The target is TsaE, a gammaproteobacterial protein that helps make the threonylcarbamoyladenosine modification of transfer RNA. The binder is a minibinder of 71 residues.

Target sequence: MASEGAQGHHFYLANAEDTQGFGRAMAAAANDGGEQPLVIFLQGDLGAGKTTLSQGFIRAAGHTGAVKSPTYTLVEPYENLATPVYHFDLYRLADPEELEFLGFRDYLEKRCILLIEWPKKGEGFLPPADITINVRVAKREQNQVTSVGRQASIVPASPRGDQLLQTLLGLWQNQNKA

Starting binder sequence: GPTFLQRMSRAEQHENMKRVFPLMLHAHDLIADERYAALARAIEANRGLFDAGMFREFVAYFERVRRRHQQ

The binder met the target through its first and third helices. The target's site combined a greasy centre, with Leu74, Val75, Phe101 and Leu102, and an acidic rim that included Glu97, Glu98 and Asp106. Tyr86 and Tyr107 lay toward one end, near the basic Lys110, while Arg92 and Ala94 sat in a loop. Both the structures and the binding effects described here were computed; nothing was measured.

### Arg64Glu

The first candidate changed Arg64, on the binder's third helix, to glutamate. The modelled interface deteriorated sharply, and the starting design remained the best so far. Arg64 had formed a salt bridge with the target's Glu97. The model could not place the mutant reliably, so its new contacts can't be read, but a likely reason is that the reversed charge set two acids against each other.

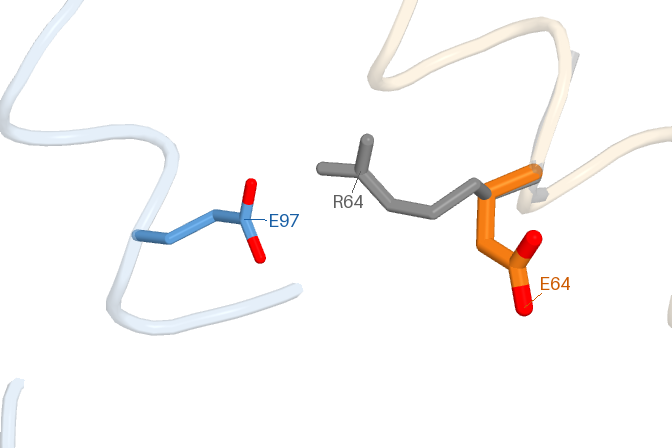
The Arg64Glu mutation laid onto the earlier design's pose, with the old side chain in gray, the new one in orange and the target's Glu97 in blue. Throughout, dashed lines are the polar contacts of just the one model drawn; only those that persist from model to model count as bonds in the text.

### Arg10Ile

Arg10, on the first helix, became isoleucine. The mutation was predicted to be neutral and was not kept. The arginine had rested against the target's Tyr86 and Tyr107 and hydrogen-bonded to the backbone of Asp106, but it also sat close to the like-charged Lys110. Isoleucine kept only a contact with Lys110. Relief from the repulsion may have offset the lost contacts.

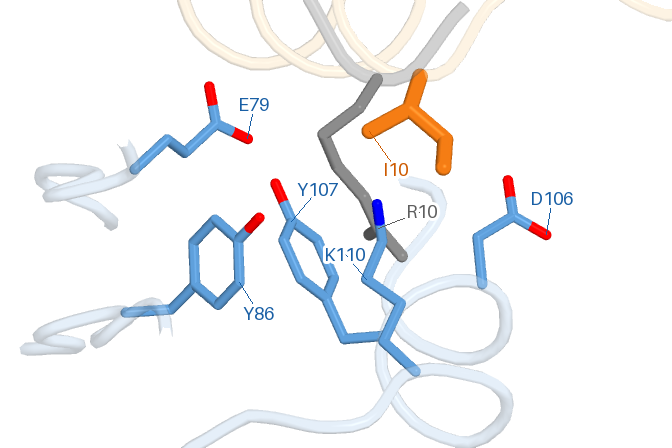
The Arg10Ile mutation, with the target's Glu79, Tyr86, Asp106, Tyr107 and Lys110.

### Met24Ile

This candidate replaced Met24, in the middle of the first helix, with isoleucine. Predicted binding was stronger, and the mutation was carried forward. Methionine had touched the target's Glu98, Phe101 and Leu102; isoleucine held on to Glu98 and Leu102 but lost Phe101. The binder's Glu57 also lost its contact with Phe101. Isoleucine is still a greasy side chain against Leu102, but the contact list, which shrank, does not explain the gain.

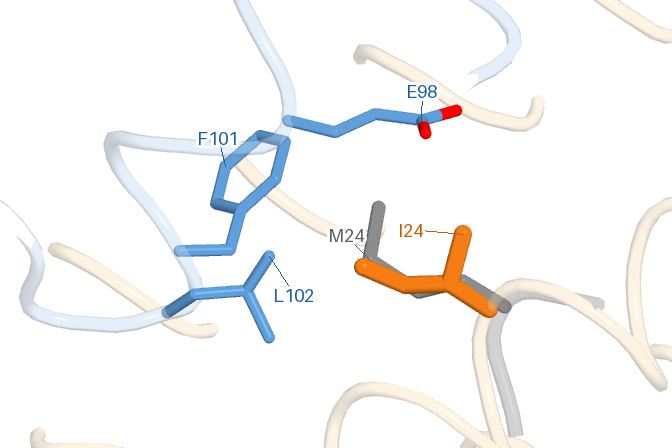
The Met24Ile mutation, with the target's Glu98, Phe101 and Leu102.

### Lys18Ile

Next, with Ile24 in place, Lys18 on the first helix was changed to isoleucine. By the score this was far inferior, so Lys18 stayed. Neither side chain made a steady contact with the target, and the contacts therefore offer no explanation for so large a loss.

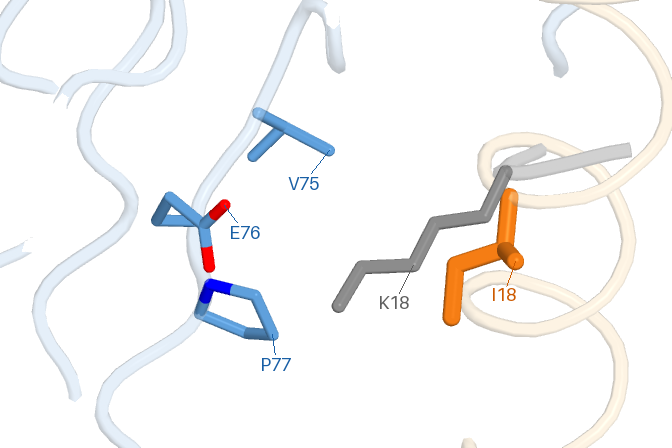
The Lys18Ile mutation, with the target's Val75, Glu76 and Pro77.

### Gln13Arg

Here Gln13, on the first helix, became arginine. Predicted affinity was essentially unchanged, and the best design so far kept its glutamine. Gln13 had hydrogen-bonded to the target's Asp106 and Lys110. Arginine gave up the Lys110 bond and made a salt bridge with Asp106 instead. The new charge pairing probably did no more than replace what the glutamine already provided.

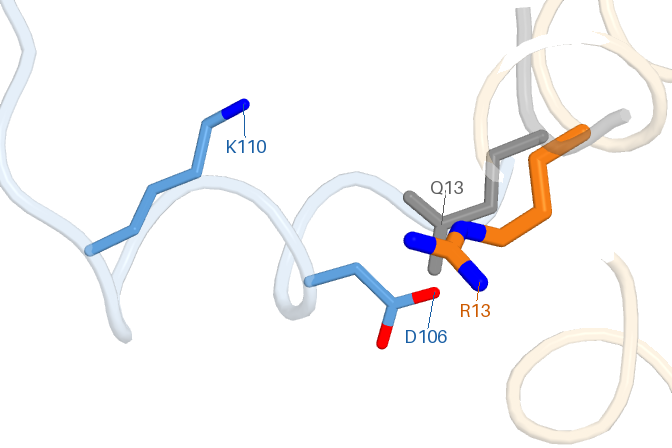
The Gln13Arg mutation, with the target's Asp106 and Lys110.

### Met54Asn

On the third helix, Met54 was exchanged for asparagine. Predicted binding was weaker, and the mutation was dropped. Methionine had lain against the target's Phe101, whereas asparagine made only marginal contact with it. A shorter, polar side chain is presumably a poor partner for that aromatic ring.

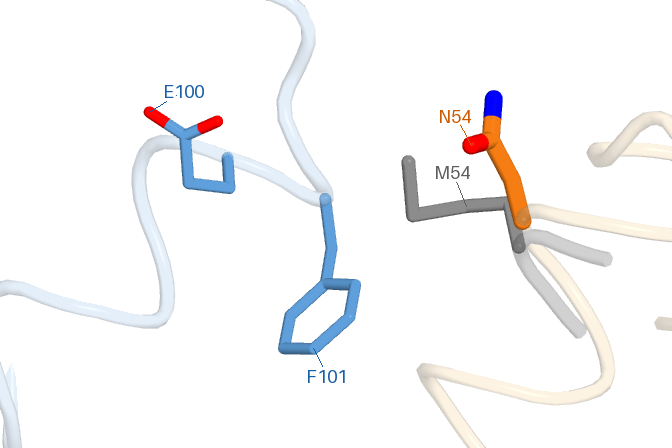
The Met54Asn mutation, with the target's Glu100 and Phe101.

### Met17Val

Met17, on the first helix, was shortened to valine. The modelled interface improved, and Val17 joined Ile24 in the best design so far. Methionine had reached the target's Leu74, Val75, Leu102 and Tyr107, while valine kept only Leu102 in this model. Elsewhere, the binder's Arg10 gained a hydrogen bond to Tyr86. That bond may have helped, though the contacts lost at position 17 itself leave the improvement only partly explained.

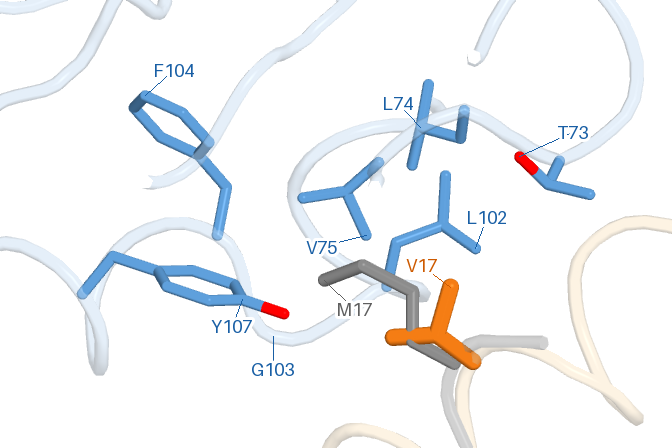
The Met17Val mutation, with the target's Thr73, Leu74, Val75, Leu102, Gly103, Phe104 and Tyr107.

### Phe21Val

The next candidate put valine in place of Phe21, one helical turn further along from Val17. It was predicted to be strongly deleterious, and Phe21 was retained. The phenylalanine had covered the target's Tyr72, Thr73, Leu74, Arg92 and Leu102. No trustworthy placement emerged for the mutant, so its contacts are unknown. Valine is greasy but much smaller, and it was probably too short to fill the same space.

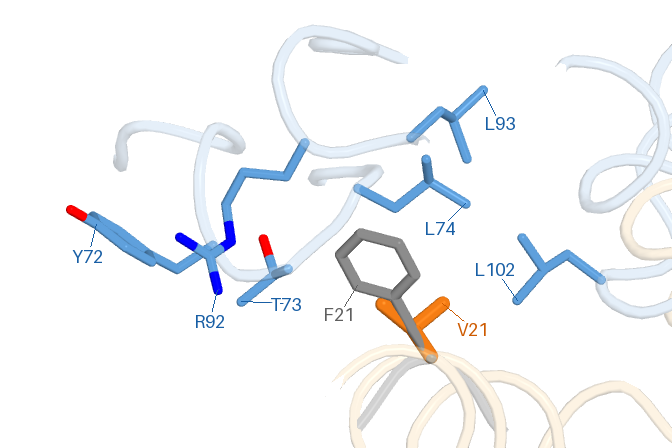
The Phe21Val mutation laid onto the earlier design's pose, with the target's Tyr72, Thr73, Leu74, Arg92, Leu93 and Leu102.

### Gln13Arg, now beside Val17

The arginine mutation at position 13 was tried again, this time in the design carrying both Ile24 and Val17. Once more the score hardly moved, and Gln13 stayed. In this background the glutamine had hydrogen-bonded to the backbone of the target's Gly103 and touched Asp106 and Tyr107. Arginine formed a salt bridge with Asp106 but lost the other two partners. The binder's Arg10 also moved out of its close approach to Lys110. As before, gains and losses appear to have balanced.

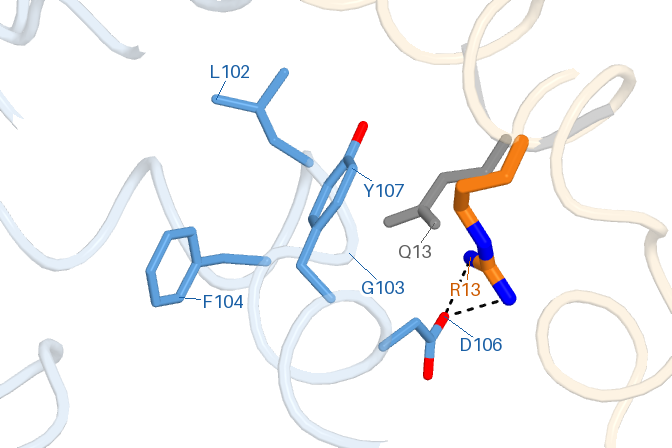
The Gln13Arg mutation in the Val17 background, with the target's Leu102, Gly103, Phe104, Asp106 and Tyr107.

### Tyr61Trp

Tyr61, on the third helix, was enlarged to tryptophan. Predicted affinity decreased markedly, and the tyrosine was kept. At position 61 itself little seemed to change: both side chains touched the target's Asp95, Glu97, Glu98 and Phe101 and hydrogen-bonded to Glu98. Nearby, however, the binder's Arg64 lost its salt bridge with Glu97, and Val20 lost Phe101, despite new contacts from Phe21 to Leu93 and from His28 to Glu98. The larger ring may have disturbed its neighbours, with the missing salt bridge a plausible part of the cost.

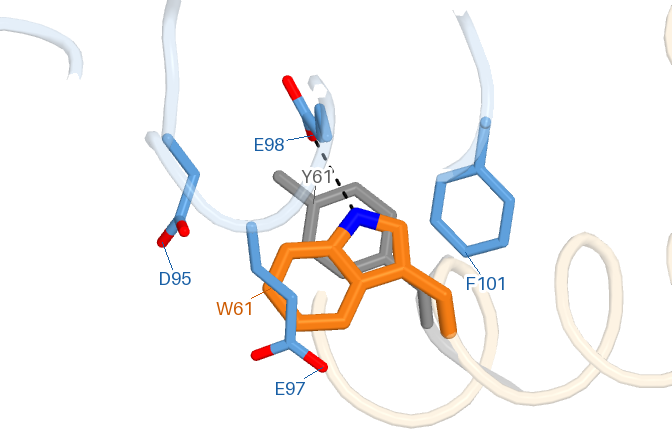
The Tyr61Trp mutation, with the target's Asp95, Glu97, Glu98 and Phe101.

### Leu5Ile

Leu5, in the loop before the first helix, was changed to isoleucine. The effect was predicted to be neutral, and the best design so far was unchanged. Leucine had only grazed the target's Asp106, and isoleucine made no steady contact. Swapping two greasy side chains of equal size at the edge of the interface would be expected to matter little.

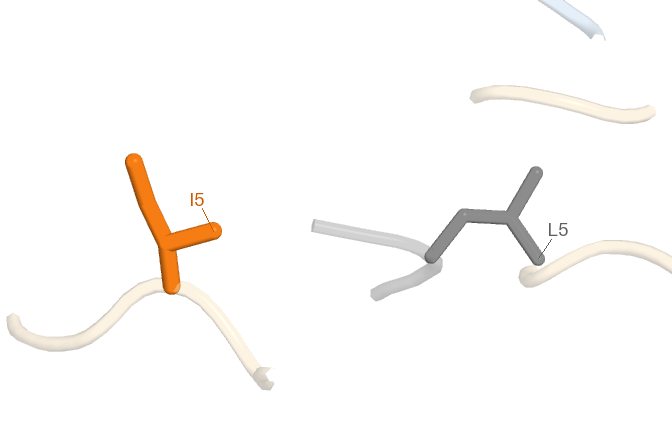
The Leu5Ile mutation, with the old binder laid onto the new pose and no target residue close enough to be drawn.

### Asn16Arg

In this candidate Asn16, on the first helix, gave way to arginine. It was superior by the score, and Arg16 was carried forward with Val17 and Ile24. Asparagine had made no steady contact with the target, but arginine formed a hydrogen bond to the backbone of Phe101. The longer side chain probably gained by reaching a polar partner that asparagine had not.

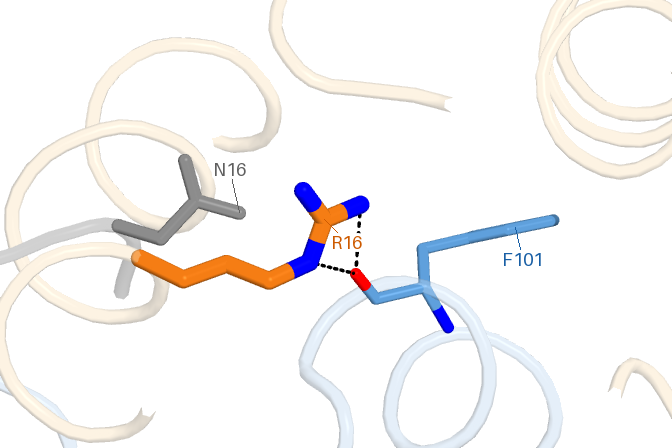
The Asn16Arg mutation, with the target's Phe101.

### Asp33Asn

Asp33, near the far end of the first helix, lost its charge on becoming asparagine. Predicted binding held level, and the aspartate stayed. Neither residue had a steady contact with the target, which fits the lack of effect.

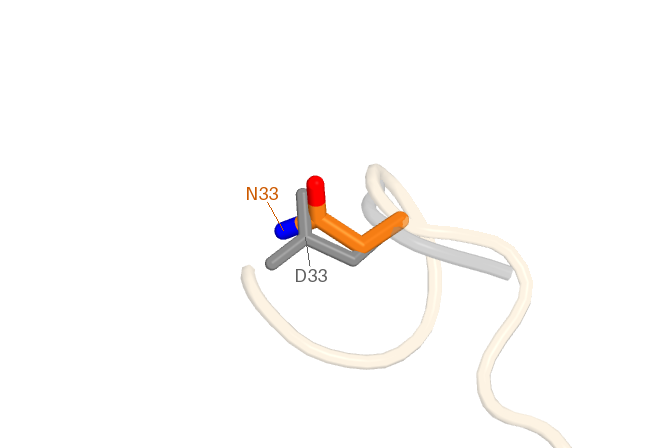
The Asp33Asn mutation, with no target residue close enough to be drawn.

### Phe21Leu

Position 21 was revisited with leucine. The modelled interface was about as good as before, so Phe21 was kept. Phenylalanine had touched the target's Tyr72, Thr73, Leu74 and Leu102; leucine kept Thr73 and Leu102. Leucine, larger than valine and still greasy, may retain enough of the phenylalanine's bulk to serve here.

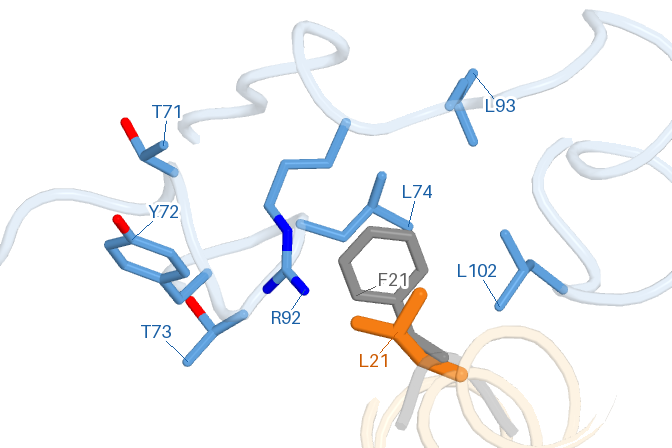
The Phe21Leu mutation, with the target's Thr71, Tyr72, Thr73, Leu74, Arg92, Leu93 and Leu102.

### Gln6Arg

In the loop ahead of the first helix, Gln6 was replaced by arginine. No real change in affinity was predicted, and the glutamine remained. It had made slight contact with the target's Glu109, and the arginine found no steady contact at all. Although a positive charge near an acid might look promising, no salt bridge appeared in the model.

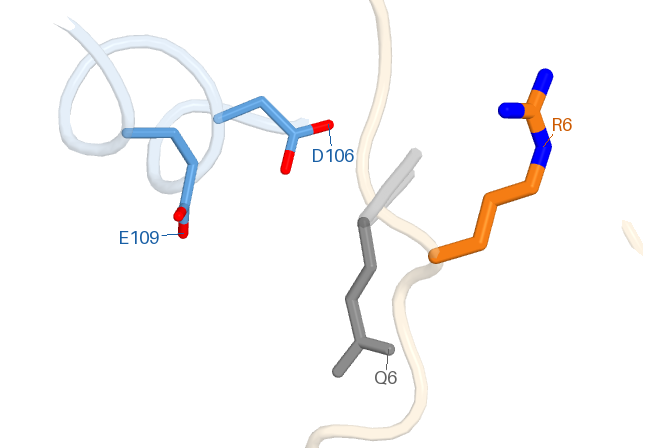
The Gln6Arg mutation, with the target's Asp106 and Glu109.

### Phe21Lys

Finally, Phe21 was changed to lysine. The mutation was predicted to be deleterious, and Phe21 stayed. Lysine hydrogen-bonded to the backbone of the target's Arg92 and still touched Leu102, but lost Tyr72, Thr73 and Leu74. The binder's Arg10 and Gln13 also lost contacts, with Lys110 and with Asp106 and Tyr107 respectively. A charged side chain is probably a poor substitute for a greasy one in this spot, even with a new hydrogen bond.

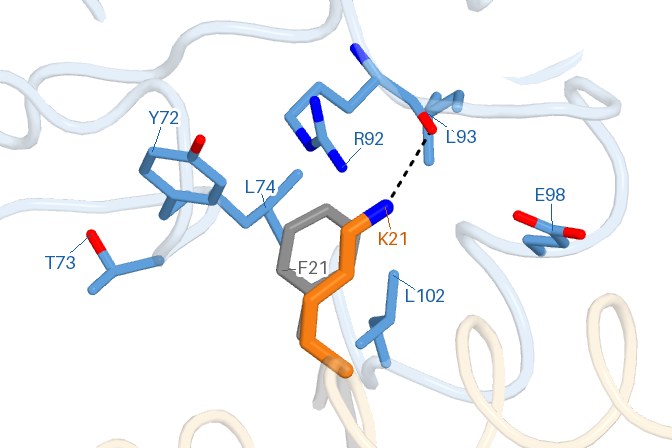
The Phe21Lys mutation, with the target's Tyr72, Thr73, Leu74, Arg92, Leu93, Glu98 and Leu102.

### The best design overall

The best design was the one carrying Met24Ile, Met17Val and Asn16Arg. It was predicted to be far superior to the starting design, and its modelled interface was confident.

Final binder sequence: GPTFLQRMSRAEQHERVKRVFPLILHAHDLIADERYAALARAIEANRGLFDAGMFREFVAYFERVRRRHQQ

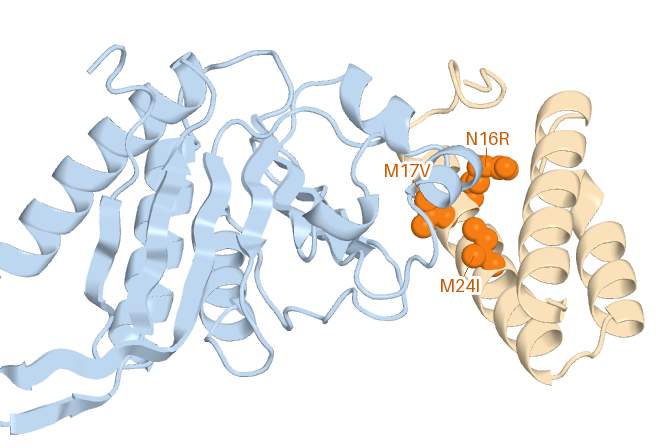
The whole final complex, with the target in pale blue, the binder in pale orange and the side chains that differ from the start as orange spheres.

### What this target wants from a binder

The predictions favor a first helix that lays greasy side chains along the target's Leu74, Val75 and Leu102. Position 21 needs bulk without charge: phenylalanine and leucine scored alike, while lysine was worse and valine much worse. At positions 17 and 24, valine and isoleucine were preferred to methionine, although the contacts don't fully say why. Position 16 favored an arginine able to reach the backbone of Phe101.

On the third helix, a greasy residue at 54 suits Phe101 better than a polar one. Tyrosine at 61 was strongly preferred to tryptophan, and Arg64 appears valuable opposite Glu97, where an acid should be avoided. Lys18 is also best left alone, at least in place of isoleucine, for reasons the contacts don't reveal.

Other positions were tolerant of the changes tried. Arginine at 13 matched glutamine twice, even with a salt bridge to Asp106, and single mutations at 5, 6, 10 and 33 made little difference. An added charge near an acid is therefore no guarantee of a predicted gain.